# Minibinder mutants against GSKIP domain-containing protein

The target is GSKIP domain-containing protein.

Target sequence: MSEEKVLDAENWRNEARSVINDVSNHVKTIEISASSANDDGHIYLNVTTLENANYCVELSAAGFRIVGVSHDANDLDDGERYETPYALLGKISASFRRSFADELMSKLKRAAE

Starting binder sequence: SRRLRIIREKYAEEIRRLREKVRRKLREKFPDLSDETIEELTDGFVDYFGKMYGPEEYDEAVDEFMRGDR

Here is the predicted structure of the unmutated complex.
């Protein structure tokens, strides 16, 4: 039990670090929550969007879910779950959608020149 | 990321159809671009749509984006 539990917890922290690296250029901040809500099946991420809106996001086997509208908050029970961090962030942050789409559009603009 | 790789494996056929649709739309919209340039753009768009949408949303999302993002 303990060996598989340790691997599961380590696996979730590694997944959280990968998510942070993938989206950090399109948000103001994103970090693993320092509060003790994290456990073997759940990791929590504190996000500040480019609009300066704050959220706490739950990452688990079920995907990504908003659990708070401030950092370290875990008081929302029935938010929609998303399979990717991009889908979640794109729903709550128009600036994220624009920033992420602009990265794609720069390739198209360069090709048309 | 590892989660994106898992999703791509799970939806491999849907992503293949997405790639075909994107390539077709880009050739229609930009007929003067080389095949190499079209393929590079297709790779970028498939990566974008695969990250932002679920497979059931691909067709509408591509059509909306290609209309010039109304």
């Amino acid at each position: 039990m303990s060996e598989e539990k340790v691997l599961d917890a380590e696996n979730w922290r590694n997944e959280a670090r990968s998510v942070i690296n993938d989206v950090s250029n399109h948000v103001k901040t994103i970090e693993i929550s320092a509060s003790s809500a994290n456990d073997d099946g759940h990791i929590y991420l504190n996000v500040t969007t480019l609009e300066n809106a704050n959220y706490c996001v739950e990452l688990s086997a079920a995907g990504f879910r908003i659990v708070g509208v401030s950092h370290d908050a875990n008081d929302l029970d029935d938010g929609e779950r998303y399979e990717t961090p991009y889908a979640l962030l794109g729903k709550i942050s128009a600036s994220f959608r624009r920033s992420f789409a602009d990265e794609l559009m720069s390739k198209l603009k360069r090709a048309a020149e | 990321s590892r989660r994106l790789r898992i999703i791509r494996e799970k939806y491999a056929e849907e992503i293949r159809r997405l790639r075909e649709k994107v390539r077709r739309k880009l050739r229609e919209k930009f007929p003067d671009l080389s095949d190499e340039t079209i393929e590079e753009l297709t790779d970028g768009f498939v990566d974008y749509f695969g990250k932002m949408y679920g497979p059931e949303e691909y067709d509408e999302a591509v059509d909306e984006f290609m209309r010039g993002d109304r």

All structures and effects here are computed rather than measured, with each effect drawn from a comparison of predicted interfaces.

## 1. R2S/Y48L

Incorporating R2S/Y48L is predicted to reduce affinity relative to the starting binder, which remains the working design. Before the change, Tyr48 in the binder's second helix lies against target Phe100, Ala101 and Leu104, while Arg2 in its first helix only grazes target Glu15. The mutant cannot be placed reliably on the target. Losing a broad ring from a hydrophobic patch is a plausible cause, but the effects of the two mutations cannot be separated.

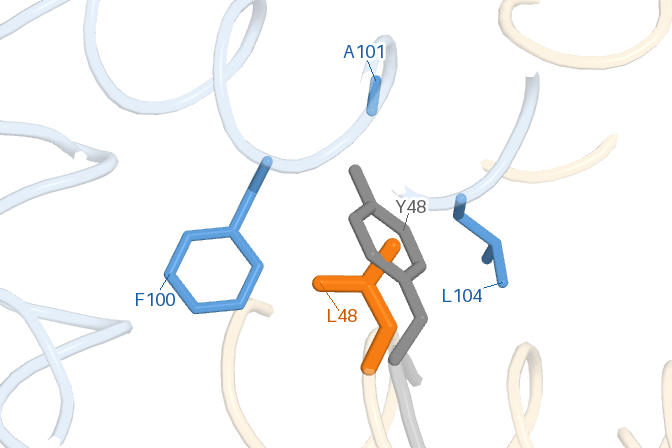
Y48L beside target Phe100, Ala101 and Leu104, with the old side chain gray, the new one orange and target residues blue. In every panel, a dashed line is a polar contact in that particular model; the text goes by what most predictions agree on, which may be fewer bonds.

## 2. K51Y

The K51Y form of the binder is expected to grip the target far less tightly, and is set aside. Lys51, in the binder's second helix, hydrogen bonds through its backbone to target Thr84 and rests against target Tyr86 and Phe100. The mutant has no dependable binding pose. A rigid ring may fit poorly where the slender, flexible lysine lies beside the target's aromatic residues.

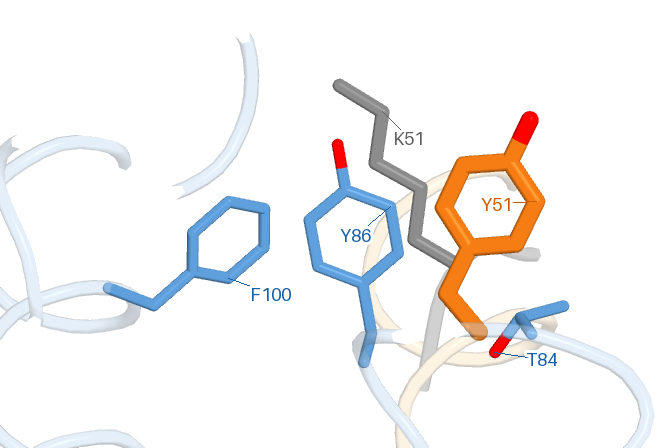
K51Y with target Thr84, Tyr86 and Phe100.

## 3. Y48V

Binding is modelled for Y48V, which hurts it severely, so the working design keeps Tyr48. The mutant's position on the target is uncertain. Valine is probably too short to cover target Phe100, Ala101 and Leu104 as tyrosine does, and its branching next to the backbone suits a helix poorly. The milder loss in the earlier leucine mutant fits this reading, although that mutant also carries R2S.

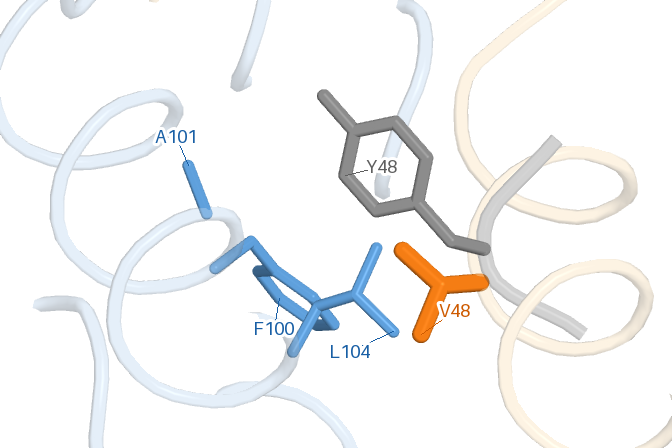
Y48V with target Phe100, Ala101 and Leu104.

## 4. Y11R

Incorporating Y11R is predicted to leave affinity about the same, and the mutation is not kept. In the binder's first helix, Tyr11 hydrogen bonds to Glu83 in a target loop, and arginine replaces that bond with a salt bridge. Nearby, binder Arg3 moves its hydrogen bond from the backbone of target Glu83 to that of Ser60, and binder Leu4 meets target Thr84. One polar partner for the glutamate seems to serve about as well as the other.

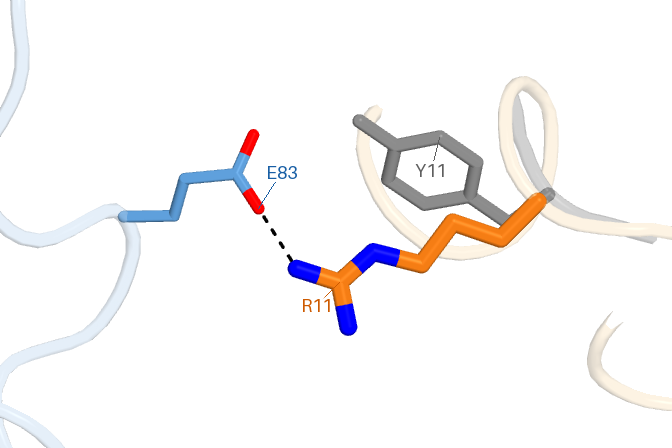
Y11R with target Glu83.

## 5. R3Y/L33Y

The R3Y/L33Y form is predicted to grip the target far more tightly, and becomes the working design. In the binder's first helix, Arg3 touches target Phe64 and hydrogen bonds to the backbone of target Glu83. Its replacement, Tyr3, hydrogen bonds to target Glu15 and nestles among target Val19, Phe64, Thr84 and Pro85. A ring with a polar tip appears well suited to this largely nonpolar site with an acidic edge.

In a binder loop, Leu33 hardly reaches target Ala111, whereas Tyr33 sits against target Ala112. Binder Arg2 and Lys10 also gain salt bridges to target Glu15 and Glu83, respectively, while binder Phe30 loses target Leu108 and binder Leu41 loses target Ala111. The contacts change more around binder position 3, but neither mutation can be credited alone.

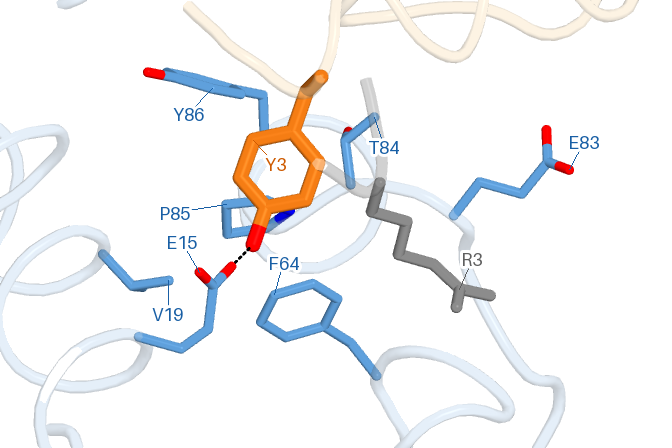
R3Y, with the old binder laid onto the new pose, among target Glu15, Val19, Phe64, Glu83, Thr84 and Pro85.

## 6. M52I

Modelled binding suffers with M52I, and the working design keeps methionine. In the binder's second helix, Met52 lies against target Tyr86, Arg97 and Phe100. Isoleucine only brushes those residues and target Ala87. Both side chains are hydrophobic, so the difference probably lies in shape: the longer, unbranched methionine can reach a surface that isoleucine falls short of.

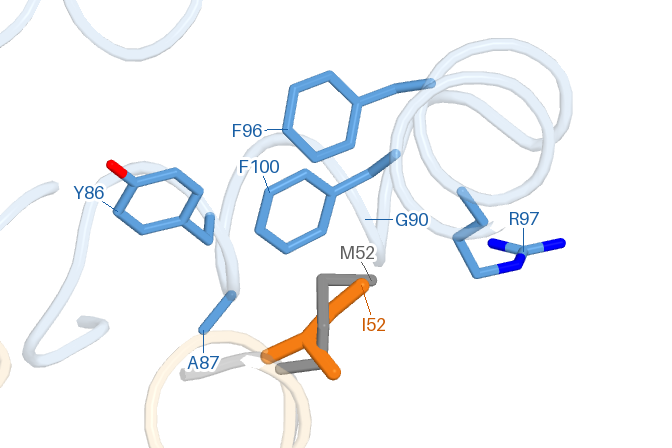
M52I with target Tyr86, Ala87, Arg97 and Phe100.

## 7. F45W

Incorporating F45W is expected to reduce affinity, so it is not carried forward. Phe45, in the binder's second helix, contacts target Leu104 and Leu108. Tryptophan keeps both and adds target Ala101 and Met105, while binder Tyr3 picks up target Tyr86. These added contacts do not explain the loss, though the larger ring may be awkward to fit between the helices.

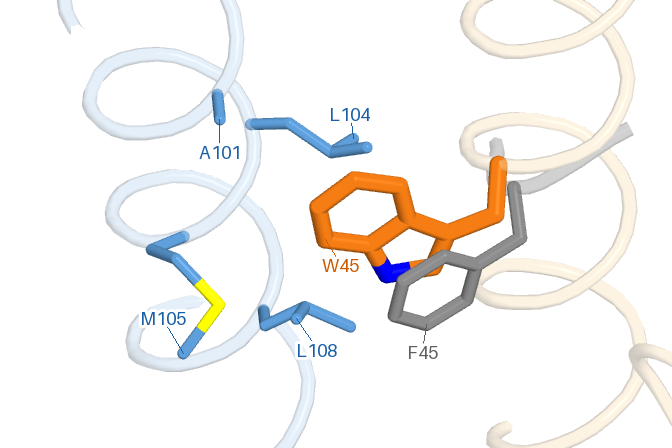
F45W with target Ala101, Leu104, Met105 and Leu108.

## 8. K51M

The K51M form is predicted to hold the target less tightly, and the working design retains Lys51. Methionine preserves the backbone hydrogen bond to target Thr84 and the contact with target Tyr86. It also touches target Phe100 and forms a main-chain hydrogen bond with target Ala87, so the contacts give no clear reason for the decline. Since tyrosine also fares poorly here, lysine's positive charge may matter.

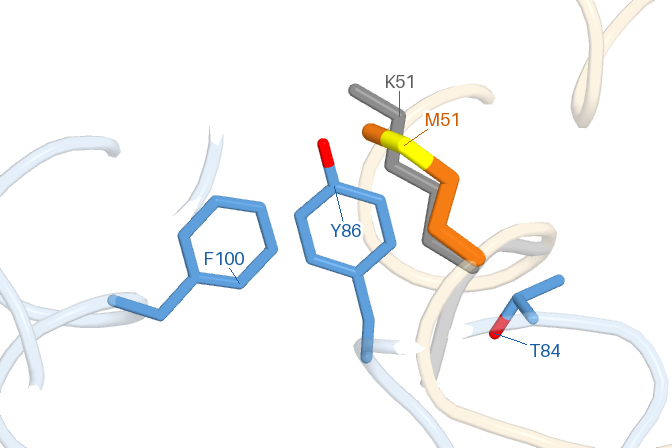
K51M with target Thr84, Tyr86 and Phe100.

## 9. F65M

Binding is modelled for F65M, which neither helps nor hurts appreciably, and the working design is unchanged. From the binder's third helix, both Phe65 and its methionine replacement lean on target Met105. This contact seems to need a hydrophobic side chain of about this size, with no special requirement for a ring.

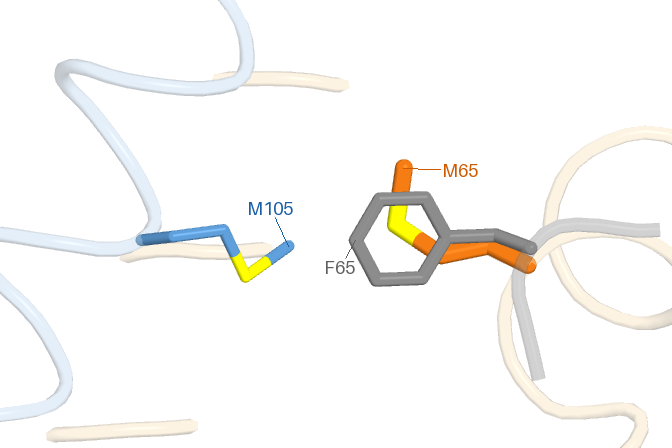
F65M with target Met105.

## 10. D69Y

Incorporating D69Y is predicted to boost affinity, and the mutation joins the working design. Asp69, in the loop at the binder's C-terminal end, has no lasting contact with the target. Tyrosine reaches Met105 and Leu108 on the target's C-terminal helix. The gain probably comes from covering hydrophobic surface that a short, charged aspartate is ill suited to.

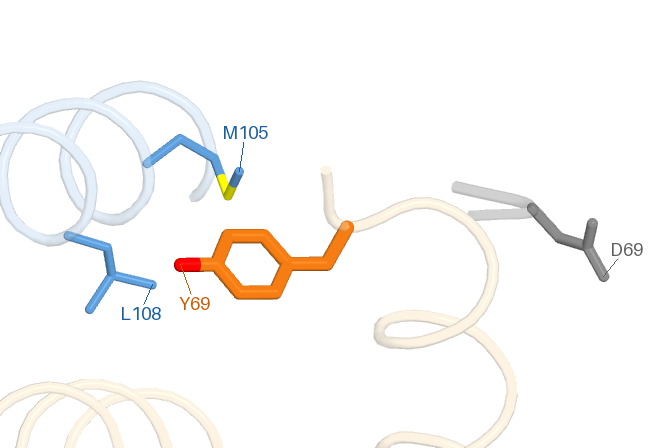
D69Y, with the old binder laid onto the new pose, beside target Met105 and Leu108.

## 11. E40P

The E40P form is expected to grip the target far less tightly, and is dropped. Glu40, in the binder's second helix, rests on target Ala111, while proline makes no stable contact. Binder Ile7 also loses target Glu83 and binder Tyr69 loses target Leu108, although binder Lys51 and Met52 gain target Phe100 and Phe96, respectively. Proline lacks the amide hydrogen used in helical hydrogen bonding, so a distorted helix could account for such scattered changes.

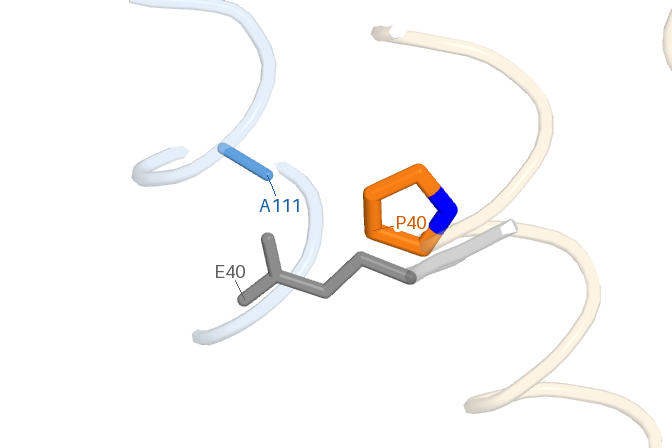
E40P with target Ala111.

## 12. Y11F

Binding is computed for Y11F, which hurts it, so Tyr11 stays in the working design. The mutation removes only a hydroxyl group, yet both the hydrogen bond and the packing with target Glu83 disappear. Together with the neutral result for arginine, this suggests that the position needs a group able to donate a hydrogen bond to the carboxylate.

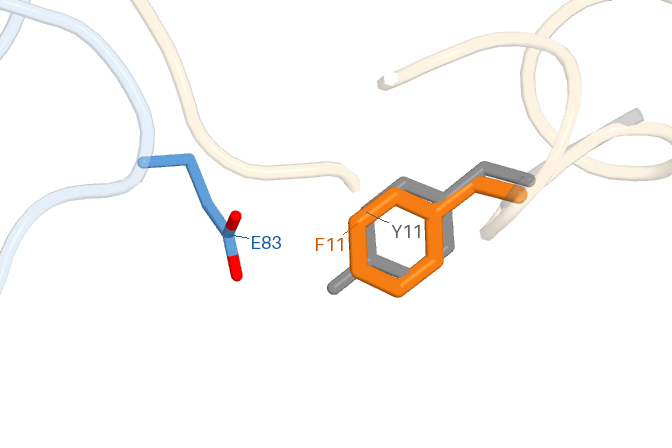
Y11F with target Glu83.

## 13. R2G/L41F

Incorporating R2G/L41F is predicted to reduce affinity sharply, and neither mutation is kept. Glycine gives up the packing and salt bridge between binder Arg2 and target Glu15. In the binder's second helix, Leu41 touches target Leu108, and phenylalanine extends that contact to target Lys109 and Ala112. Elsewhere, binder Met52 gains target Phe96, but binder Ile7 and Tyr11 both lose hold of target Glu83. Glycine may loosen the first helix, or the bulkier ring may shift the binder; this mutant cannot distinguish the two.

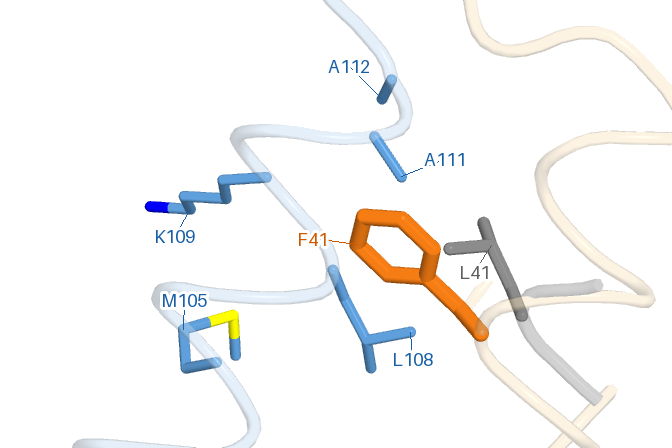
L41F with target Leu108, Lys109, Ala111 and Ala112.

## 14. G44I

The G44I form is predicted to grip the target much more tightly, and becomes the working design. Gly44, in the binder's second helix, makes only glancing contact with target Leu104 and Leu108. Isoleucine presses against target Lys107 and Leu108, probably filling a gap between the helices, and replacing glycine may also steady the binder's helix.

Other contacts adjust as well. Binder Arg2 meets target Trp12, and binder Arg2 and Tyr3 now use their backbones to hydrogen bond with target Glu15, in place of the earlier salt bridge and side-chain hydrogen bond. Binder Phe45 loses contact with target Leu104.

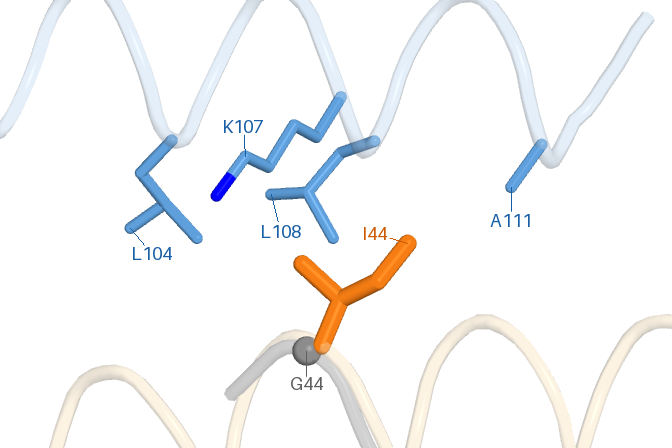
G44I with target Leu104, Lys107, Leu108 and Ala111.

## 15. R2Q

Modelled binding is about the same with R2Q, and the working design keeps Arg2. Glutamine retains the packing and backbone hydrogen bond with target Glu15, while trading target Trp12 for target Leu7. Binder Lys51 gains target Phe100, and binder Ile7 loses target Thr84. A bond made through the backbone needs no side-chain charge, which may be why a neutral residue is tolerated.

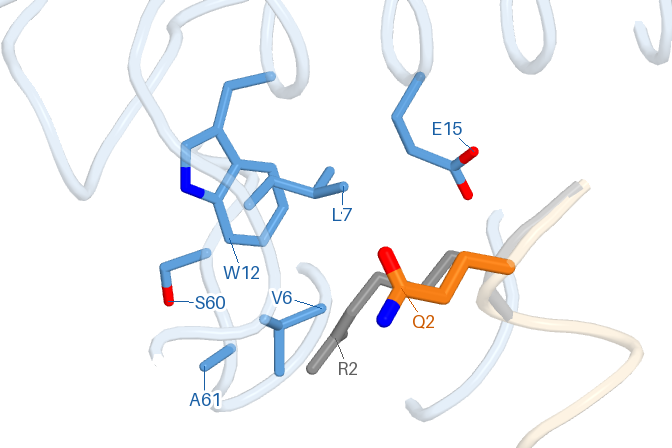
R2Q with target Leu7, Trp12 and Glu15.

## 16. E40Y

Incorporating E40Y is expected to reduce affinity, and the mutation is not adopted. Tyrosine rests on target Ala111 just as binder Glu40 does, so the contacts leave the loss unexplained. With proline also unfavorable here, glutamate may be useful as a soluble, helix-favoring residue at the edge of the interface.

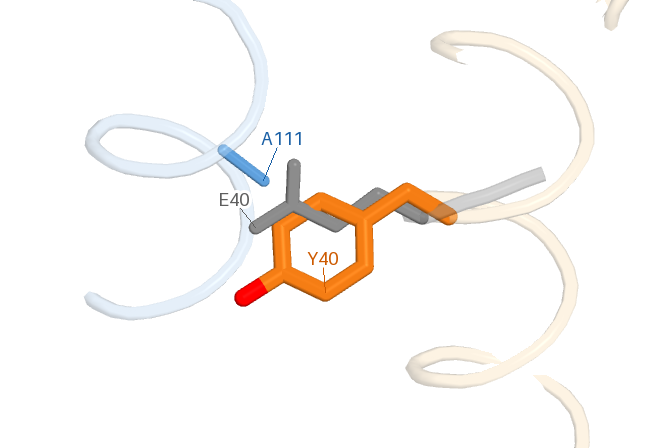
E40Y with target Ala111.

## The final design and what the target favors

The best design carries R3Y/L33Y/G44I/D69Y. It is predicted to bind far better than the starting binder, and its interface is modelled with confidence.

Final binder sequence: SRYLRIIREKYAEEIRRLREKVRRKLREKFPDYSDETIEELTDIFVDYFGKMYGPEEYDEAVDEFMRGYR

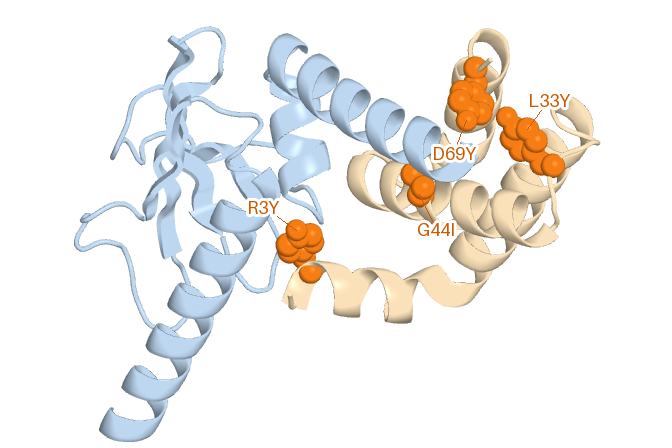
The final complex, with the target pale blue, the binder pale orange and the side chains that differ from the start as orange spheres.

The predictions favor hydrophobic coverage of the target's C-terminal helix, from Phe100 to Ala112. On the binder, this means a large ring at Tyr48, an aliphatic side chain in place of glycine at Ile44, a ring of moderate size at Phe45, a long flexible chain at Met52 and an aromatic residue at Tyr69. Binder position 65 accepts phenylalanine or methionine, while Glu40 and Lys51 are preferred to the uncharged replacements tried.

Around the binder's first helix, the predictions favor a mix of packing and polar contacts. Binder position 11 does best with a hydrogen bond donor for target Glu83, and position 2 accepts arginine or glutamine. Binder Tyr3 lies among target Val19, Phe64, Thr84, Pro85 and Tyr86, and in the final design hydrogen bonds to target Asp22. Its predicted benefit is shown only together with binder Tyr33.

The predictions argue against proline at binder position 40, shorter branched side chains at 48 and 52, extra bulk at 45 and the R2G/L41F combination. Touching more of the target does not by itself improve predicted binding. The single mutations that help both put a hydrophobic side chain where the binder previously made little or no contact.